Binder edits against an N-acetyltransferase domain-containing protein

The target is an N-acetyltransferase domain-containing protein.

Target sequence: MYLTTERLKINRLHNTDWPLFQRLHQDPRTMEWIGDVPDDDDLQQRFTSRLAPWLKTSFHMLCVVLTVKATGEAIGMMGVNAEWKPYAQAEIGYTLLPHVCGQGYGSEALAAVCDFLLNECEFHKLKASVVEGNWASRRILEKNGFLLEGTLRDNYLLRGEWVNDWVFGRLNARA

Starting binder: ETEIEIILKVALNFAKKKGLLEVVEEKVKDMSEEELEEFLRGFNKFGFGGFRYRSLSEMTKEEFEEFLRKF

Predicted starting complex, target first:
């Protein structure tokens, strides 16, 4: 799987992407809305689980790396948890390095990945969950045709505090 | 090596680190391929594959035991 956008190349996670994977998961700024910074051993197991070959019927996460075409810099990742059975649904998430946030890269990457999932893979519905208050991520989702479907109260424990989750969905127009 | 084989190795290593290897081995030994796939899909979301549900860097033994009771 290989996608391109105006500014980005989007490629599957490869074993040489470990340094980027570490940077994204070991920086409290990138983990602000996700959770605690994992230790190295836990992170290594997560990385290994994401290297397996992926098909839309796989149950492990598709993980792709976002690379700026002009510079060759890897700046972030997107993940897809496929739920092909029984209803052809997929859950999406992303994380970017702090210095590239606010430049439209997240929205640009999400548009390309959504197109792949909806048109090539033919998923019926895409889903995403965002901690309430993460307006940057909510705006990215809304720009990409996701609609707020609900708020789940005290749905997650983030650094010892109960938080609410915004739940988003986008239906395939061809359905 | 298949997706199931790779993820099962990861799950067993995780279970070993939590002192639950025998519990997990007992649960999976009689599973059909379909049941094993469902278990590993659940494990992957619980332990290694989810975004939000995996933001806790350390899962407790008790949390993992609760997950295992579903299977």
């Amino acid at each position: 799987m290989y996608l391109t956008t105006e500014r980005l190349k989007i490629n599957r996670l490869h074993n040489t992407d470990w340094p980027l994977f570490q940077r994204l998961h070991q920086d409290p700024r990138t983990m602000e809305w996700i959770g605690d910074v994992p230790d190295d051993d836990d992170l290594q197991q997560r990385f290994t689980s994401r290297l397996a070959p992926w098909l839309k019927t796989s149950f492990h996460m598709l993980c792709v790396v976002l690379t700026v075409k002009a510079t060759g810099e890897a700046i972030g990742m997107m993940g897809v948890n496929a739920e092909w059975k029984p209803y052809a649904q997929a859950e999406i998430g992303y994380t970017l390095l702090p210095h590239v946030c606010g430049q439209g890269y997240g929205s640009e990457a999400l548009a390309a990945v959504c197109d792949f999932l909806l048109n090539e893979c033919e998923f019926h519905k895409l889903k995403a969950s965002v901690v309430e208050g993460n307006w940057a991520s909510r705006r990215i989702l809304e720009k990409n045709g996701f609609l707020l479907e609900g708020t789940l109260r005290d749905n997650y424990l983030l650094r010892g505090e109960w938080v609410n989750d915004w739940v988003f969905g986008r239906l395939n127009a061809r359905a | 090596e298949t997706e199931i084989e790779i993820i099962l190795k990861v799950a067993l290593n995780f279970a070993k680190k939590k002192g639950l290897l025998e519990v997990v081995e007992e649960k999976v030994k009689d599973m059909s391929e379909e049941e094993l796939e469902e278990f590993l899909r659940g494990f992957n979301k619980f332990g290694f594959g989810g975004f939000r549900y995996r933001s806790l860097s350390e899962m407790t033994k008790e949390e993992f035991e609760e997950f295992l009771r579903k299977f």

All structures and binding effects described here are computed, and none has been measured.

What happens with lysine in place of Glu3 in the binder's first helix and tyrosine in place of Phe48 in its third? The pair is predicted to be damaging, so the starting design remains the template, the best design so far. Glu3 hydrogen-bonds to target Phe59 and His60, and Phe48 rests against target Arg46. The variant cannot be placed reliably, and neither edit can be singled out.

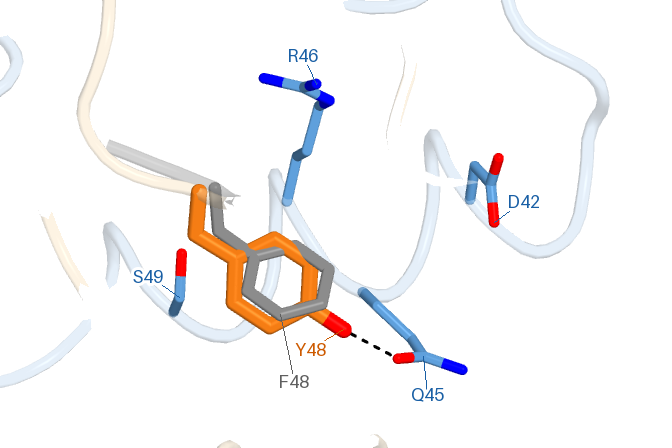
Tyrosine (orange, new) in place of Phe48 (gray, old), with target Gln45, Arg46 and Ser49 (blue). Here and below, any dashes link polar atoms that lie close in one sampled model; only those that persist from model to model count as bonds in the text.

How does histidine in place of Asn13, in the first helix, fare? It is predicted to be tolerated, without displacing the template. A hydrogen bond to target Gln45 becomes packing, and new bonds reach target Asp41 and Asp42. Contacts lost at target Arg46 may offset these gains.

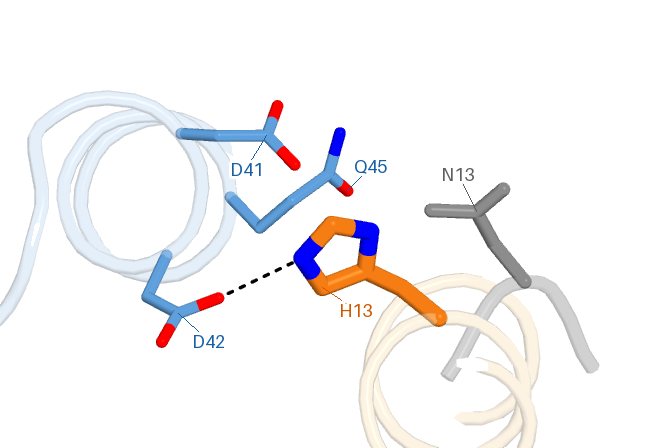
Histidine in place of Asn13, with target Asp41, Asp42 and Gln45.

What about alanine in place of Ser55, in the loop after the third helix? This is expected to reduce affinity. Serine only grazes target Asp36 and the variant's position is uncertain, so the contacts do not explain the cost.

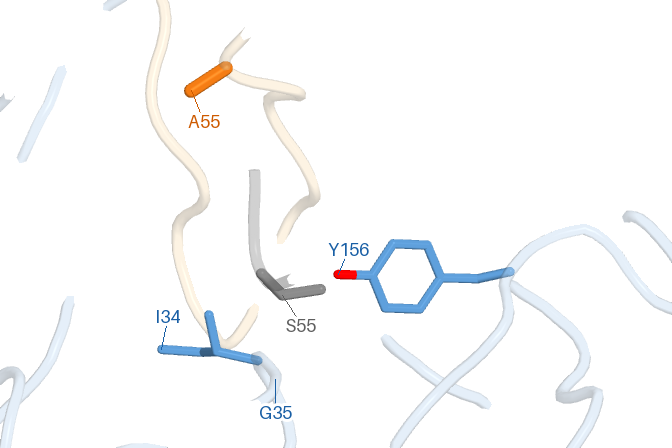
Alanine in place of Ser55, overlaid on the earlier pose, with target Ile34, Gly35 and Tyr156.

What follows from lysine in place of Arg41 in the third helix, with tryptophan in place of Phe51 and tyrosine in place of Arg52 in the loop? Predicted affinity is about unchanged, and the template stays. Lysine still lies against target Phe59. However, Phe51's packing around target Met61 and Ile92 and Arg52's salt bridge to target Asp165 disappear, leaving the tolerance unexplained.

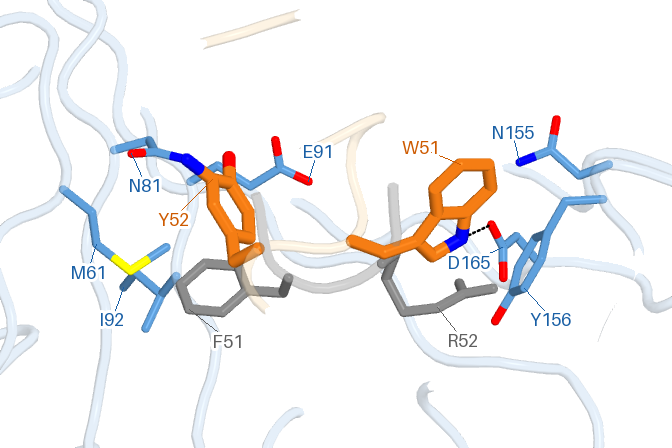
Tryptophan in place of Phe51 and tyrosine in place of Arg52, with target Met61, Ile92 and Asp165.

How does the binder take glutamate in place of Asn44, methionine in place of Tyr53 and alanine in place of Ser57? The set is predicted to be damaging, with no dependable binding geometry. The two loop residues had only marginal contacts, whereas helical Asn44 bonded to the backbone of target Phe59. Glutamate cannot donate a hydrogen bond, which may contribute.

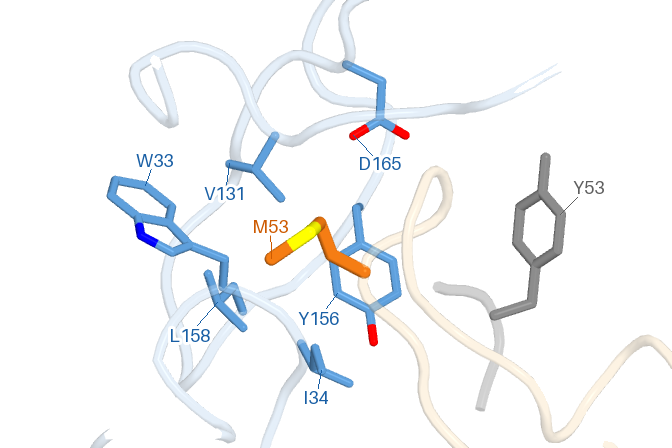
Methionine in place of Tyr53, overlaid on the earlier pose, with target Trp33, Ile34 and Tyr156.

What of leucine in place of Ile6, glutamine in place of Leu40 and alanine in place of Phe51? Together they are expected to reduce affinity. The original side chains meet target Ala52, Phe59 and the Met61 patch, respectively. Lost hydrophobic surface is a plausible cause, although the new complex is too uncertain to inspect.

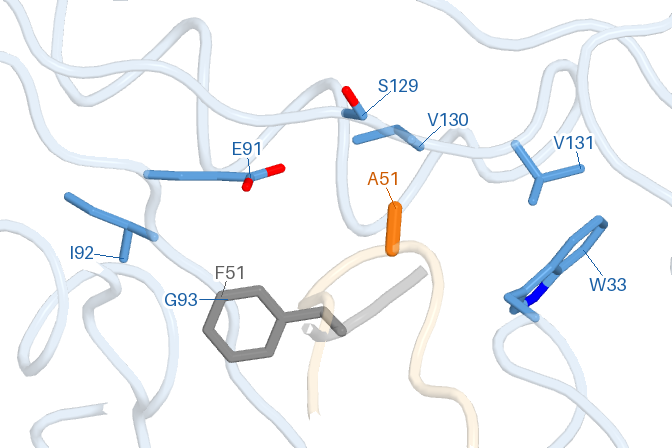
Alanine in place of Phe51, overlaid on the earlier pose, with target Glu91, Ile92 and Gly93.

What does alanine in place of Gly47 do in the third helix? It is expected to enhance affinity greatly, and this variant becomes the template. A glancing contact with target Arg46 becomes a backbone hydrogen bond. Binder Ile6 and Val10 now meet target Thr48, and binder Leu56 meets target Gln45. Alanine favors helices more than glycine does, so it probably steadies the binding surface.

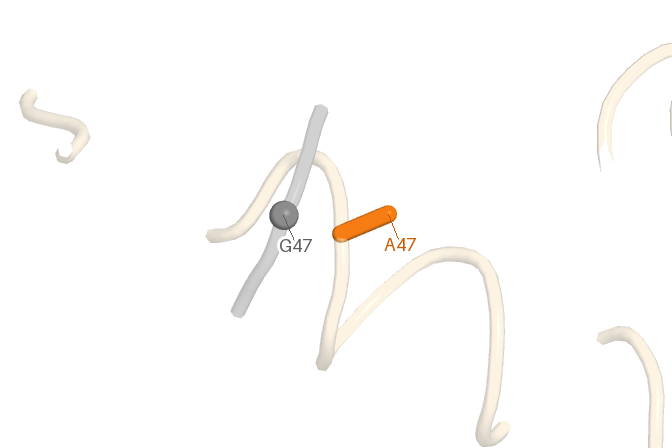
Alanine in place of Gly47, with no target residue near enough to draw.

How do histidine in place of Phe48 and aspartate in place of Phe51 compare? They are predicted to be severely damaging. Histidine only brushes target Arg46 and Ser49, where phenylalanine packed, and aspartate leaves the Met61 patch on the target. Both sites appear to prefer less polar side chains.

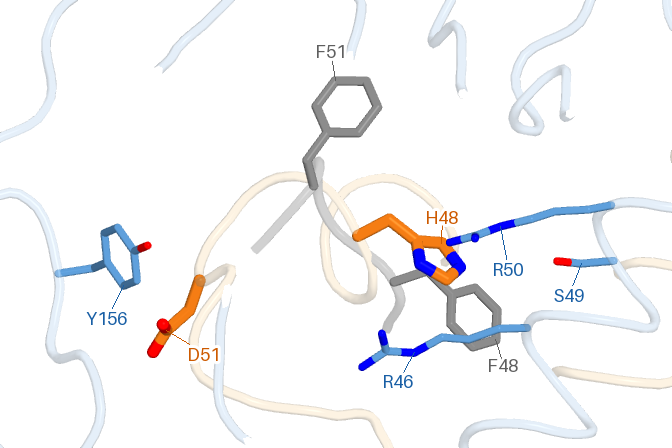
Histidine in place of Phe48 and aspartate in place of Phe51, with target Arg46 and Ser49 and the old binder superimposed on the new pose.

What results from lysine in place of Glu3, asparagine in place of Val10 and glutamine in place of Arg41? These helix edits are expected to reduce affinity sharply. No trustworthy complex emerges, but Glu3's hydrogen bonds, Val10's packing against target Thr48 and Arg41's against target Phe59 are all at risk.

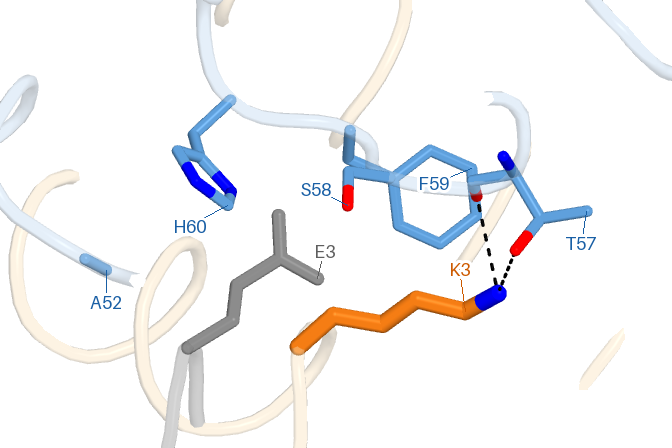
Lysine in place of Glu3, with target Ser58, Phe59 and His60.

What if the loop carries glutamine in place of both Phe51 and Tyr53? This is predicted to be damaging. Gln51 makes only faint contacts. Gln53 bonds to target Arg46 but gives up tyrosine's bond to target His25 and packing against target Pro38. Flexible amides seem to replace these rings poorly.

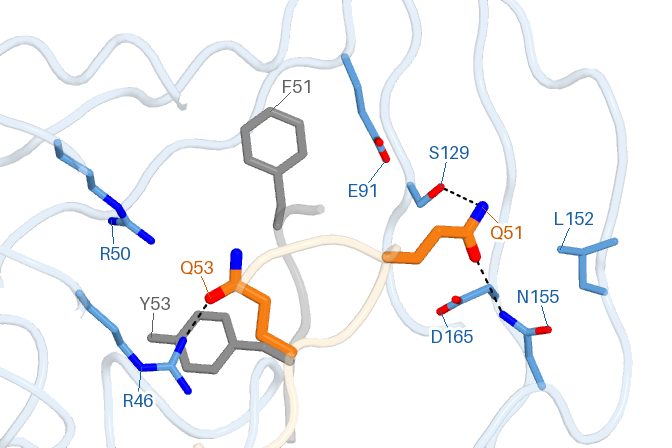
Glutamine in place of Phe51 and Tyr53, with target Arg46 and Glu91 and the old binder superimposed on the new pose.

How does histidine in place of Asn13 fare alongside leucine in place of Phe48? The pair is predicted to be advantageous, and both enter the template. Histidine bonds to target Asp41 and leans on target Gln45. Leucine keeps the packing against target Arg46 and adds a backbone bond to target Arg50, while binder Gly49 bonds to target Asn81. Histidine alone was neutral, but on an earlier template, so leucine cannot take sole credit.

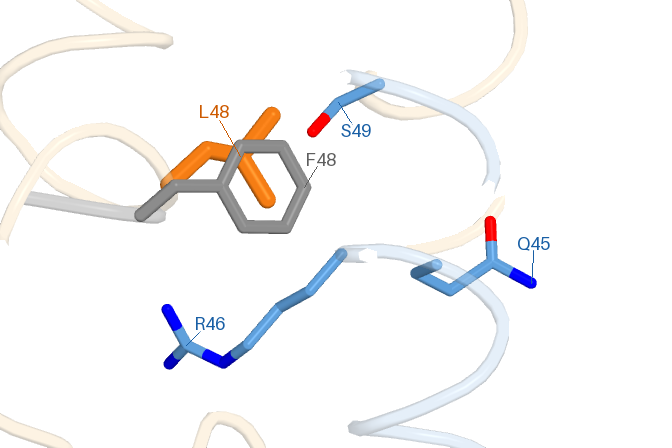
Leucine in place of Phe48, with target Gln45, Arg46 and Ser49.

What comes of arginine in place of Phe51 and methionine in place of Arg52? They are expected to reduce affinity greatly. The loop positions trade partners: Arg51 pairs with target Asp165, and Met52 occupies the target's Met61 patch. The binder shifts and its first helix loses contacts with target Thr48 and Ser49, suggesting that the order of hydrophobe and charge matters.

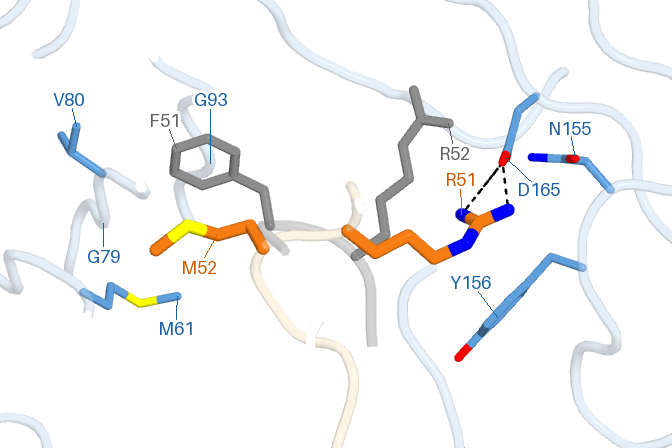
Arginine in place of Phe51 and methionine in place of Arg52, with target Met61 and Asp165 and the old binder superimposed on the new pose.

What about three loop edits, methionine in place of Glu1, lysine in place of Asp30 and glutamine in place of Ser55? They are predicted to be tolerated, and the template stands. The first two positions hardly engage the target. Glutamine exchanges serine's bond to target Asp42 for contacts with target Val37 and Pro38, while binder Tyr53 loses target His25, perhaps an even trade.

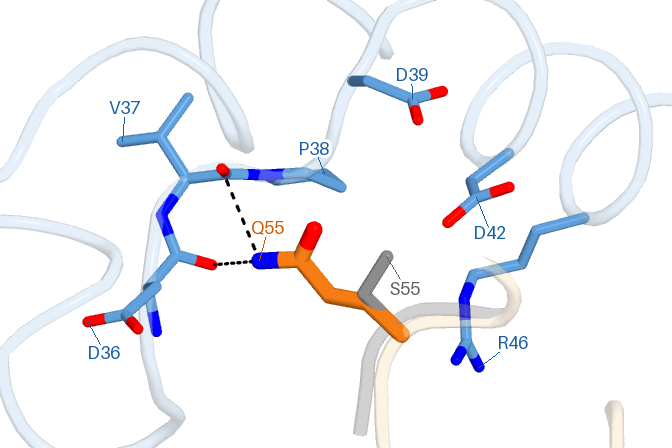
Glutamine in place of Ser55, with target Val37, Pro38 and Asp42.

How does the binder respond to threonine in place of Asn44 and proline in place of Arg54? The pair is predicted to be highly damaging. Threonine loses the bond to target Phe59, and proline loses the loop's backbone bond to target Arg46. The binder shifts, possibly because branched threonine suits helices poorly and proline constrains the loop.

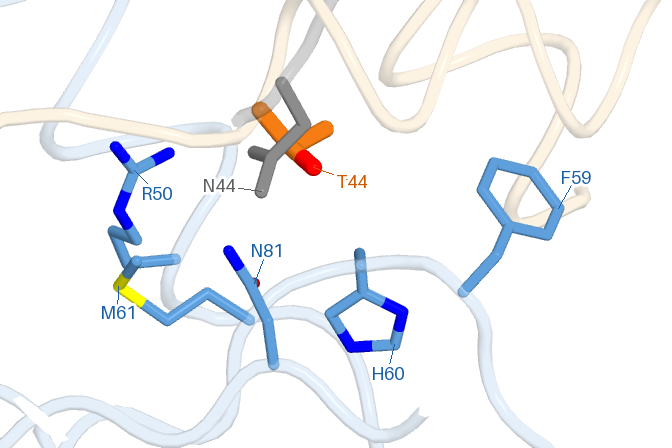
Threonine in place of Asn44, with target Arg50, Phe59 and His60 and the old binder superimposed on the new pose.

What happens with asparagine in place of His13, phenylalanine in place of Leu48 and glutamine in place of Tyr53? This round is expected to reduce affinity. It undoes an adopted pair and removes tyrosine's packing against target His25, Met31, Ile34 and Arg46, of which glutamine only skims the last. Either change could contribute.

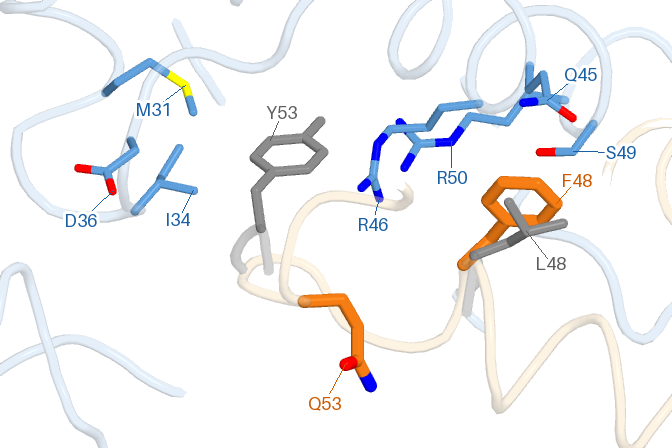
Glutamine in place of Tyr53 and phenylalanine in place of Leu48, with target Met31, Ile34 and Arg46.

What do arginine in place of Leu48 and lysine in place of Leu56 bring? They are predicted to be very damaging. Packing against target Arg46 and Asp42, respectively, is lost. Positive charge at binder position 48 may also sit badly beside target Arg46 and Arg50.

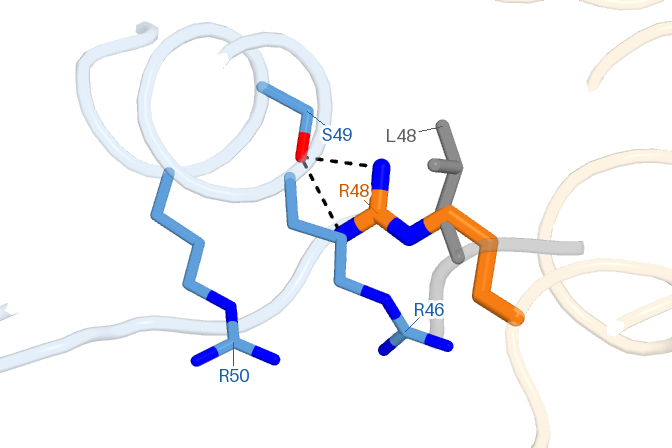
Arginine in place of Leu48, with target Arg46, Ser49 and Arg50.

How do arginine in place of Glu3, glutamine in place of Glu37 and histidine in place of Arg52 perform? They are expected to reduce affinity steeply. Gln37 still touches target Phe59, but Arg3 lacks glutamate's hydrogen bonds and His52 lacks the salt bridge to target Asp165. Losing both anchors may explain why the binder moves.

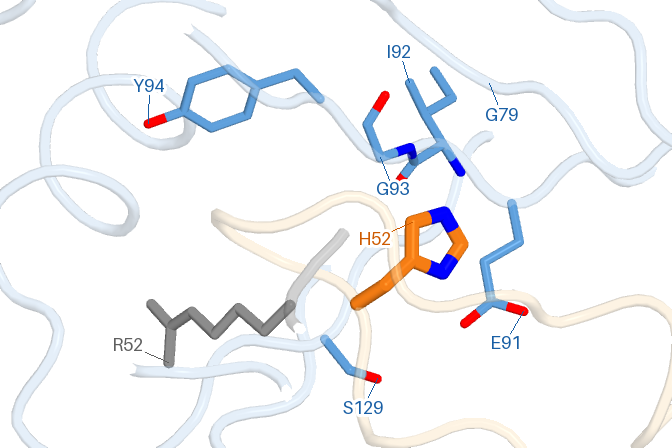
Histidine in place of Arg52, with target Glu91 and Ser129 and the old binder superimposed on the new pose.

What follows from methionine in place of Glu1, glutamine in place of Ser55 and isoleucine in place of Met59? These loop edits are predicted to be advantageous and join the template. Met1 stays peripheral, Gln55 trades target Asp42 for Pro38, and the first helix gains packing against target Ser49 and Leu51. The first two edits were neutral alongside Lys30, which points to Ile59 or to keeping Asp30. Position 59 makes no lasting target contact, so any effect is presumably indirect.

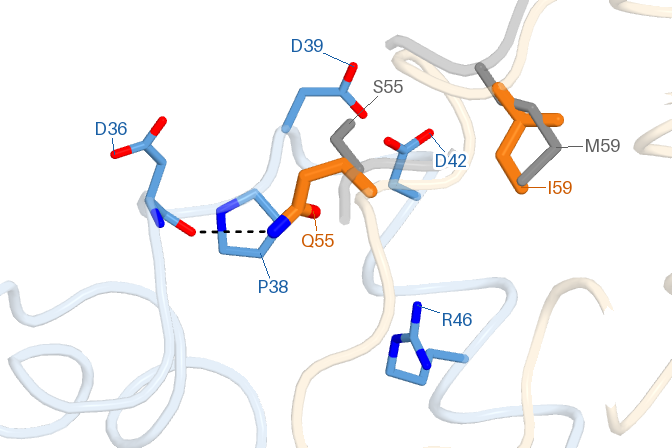
Glutamine in place of Ser55 and isoleucine in place of Met59, with target Pro38 and Asp42.

The best design carries Met1, His13, Ala47, Leu48, Gln55 and Ile59, and is predicted to bind far better than the start.

Its sequence: MTEIEIILKVALHFAKKKGLLEVVEEKVKDMSEEELEEFLRGFNKFALGGFRYRQLSEITKEEFEEFLRKF

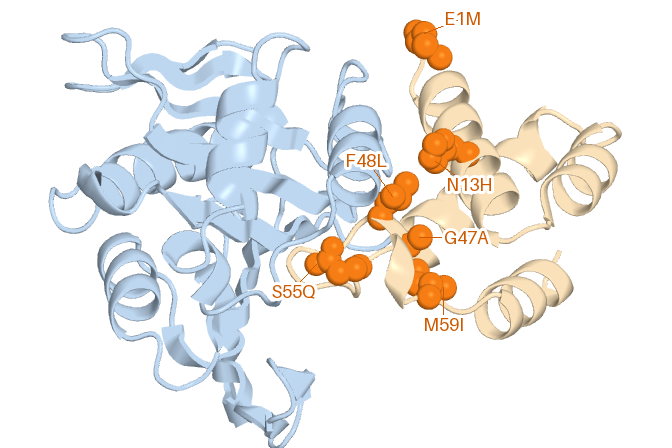
The final complex, with the target pale blue, the binder pale orange and side chains that differ from the start as orange spheres.

The predictions favor a binder that surrounds target Phe59 with Ile4, Ile7, Leu40 and Arg41, and bonds to its backbone through Glu3 and Asn44. Along the target's helix, they favor hydrophobic Ile6 and Val10 on the binder, with His13 and Lys17 facing target Asp41. Alanine at binder position 47 is the clearest single gain, and uncharged, hydrophobic leucine suits positions 48 and 56.

In the binder's loop, they favor Phe51 against the target's Met61 patch, Arg52 beside target Asp165, and aromatic Tyr53, although one variant with rings at both 51 and 52 is tolerated. They disfavor alanine at 55 and, judging only from combined edits, positive charge at 3 or 48, small or polar residues at 51, and proline at 54.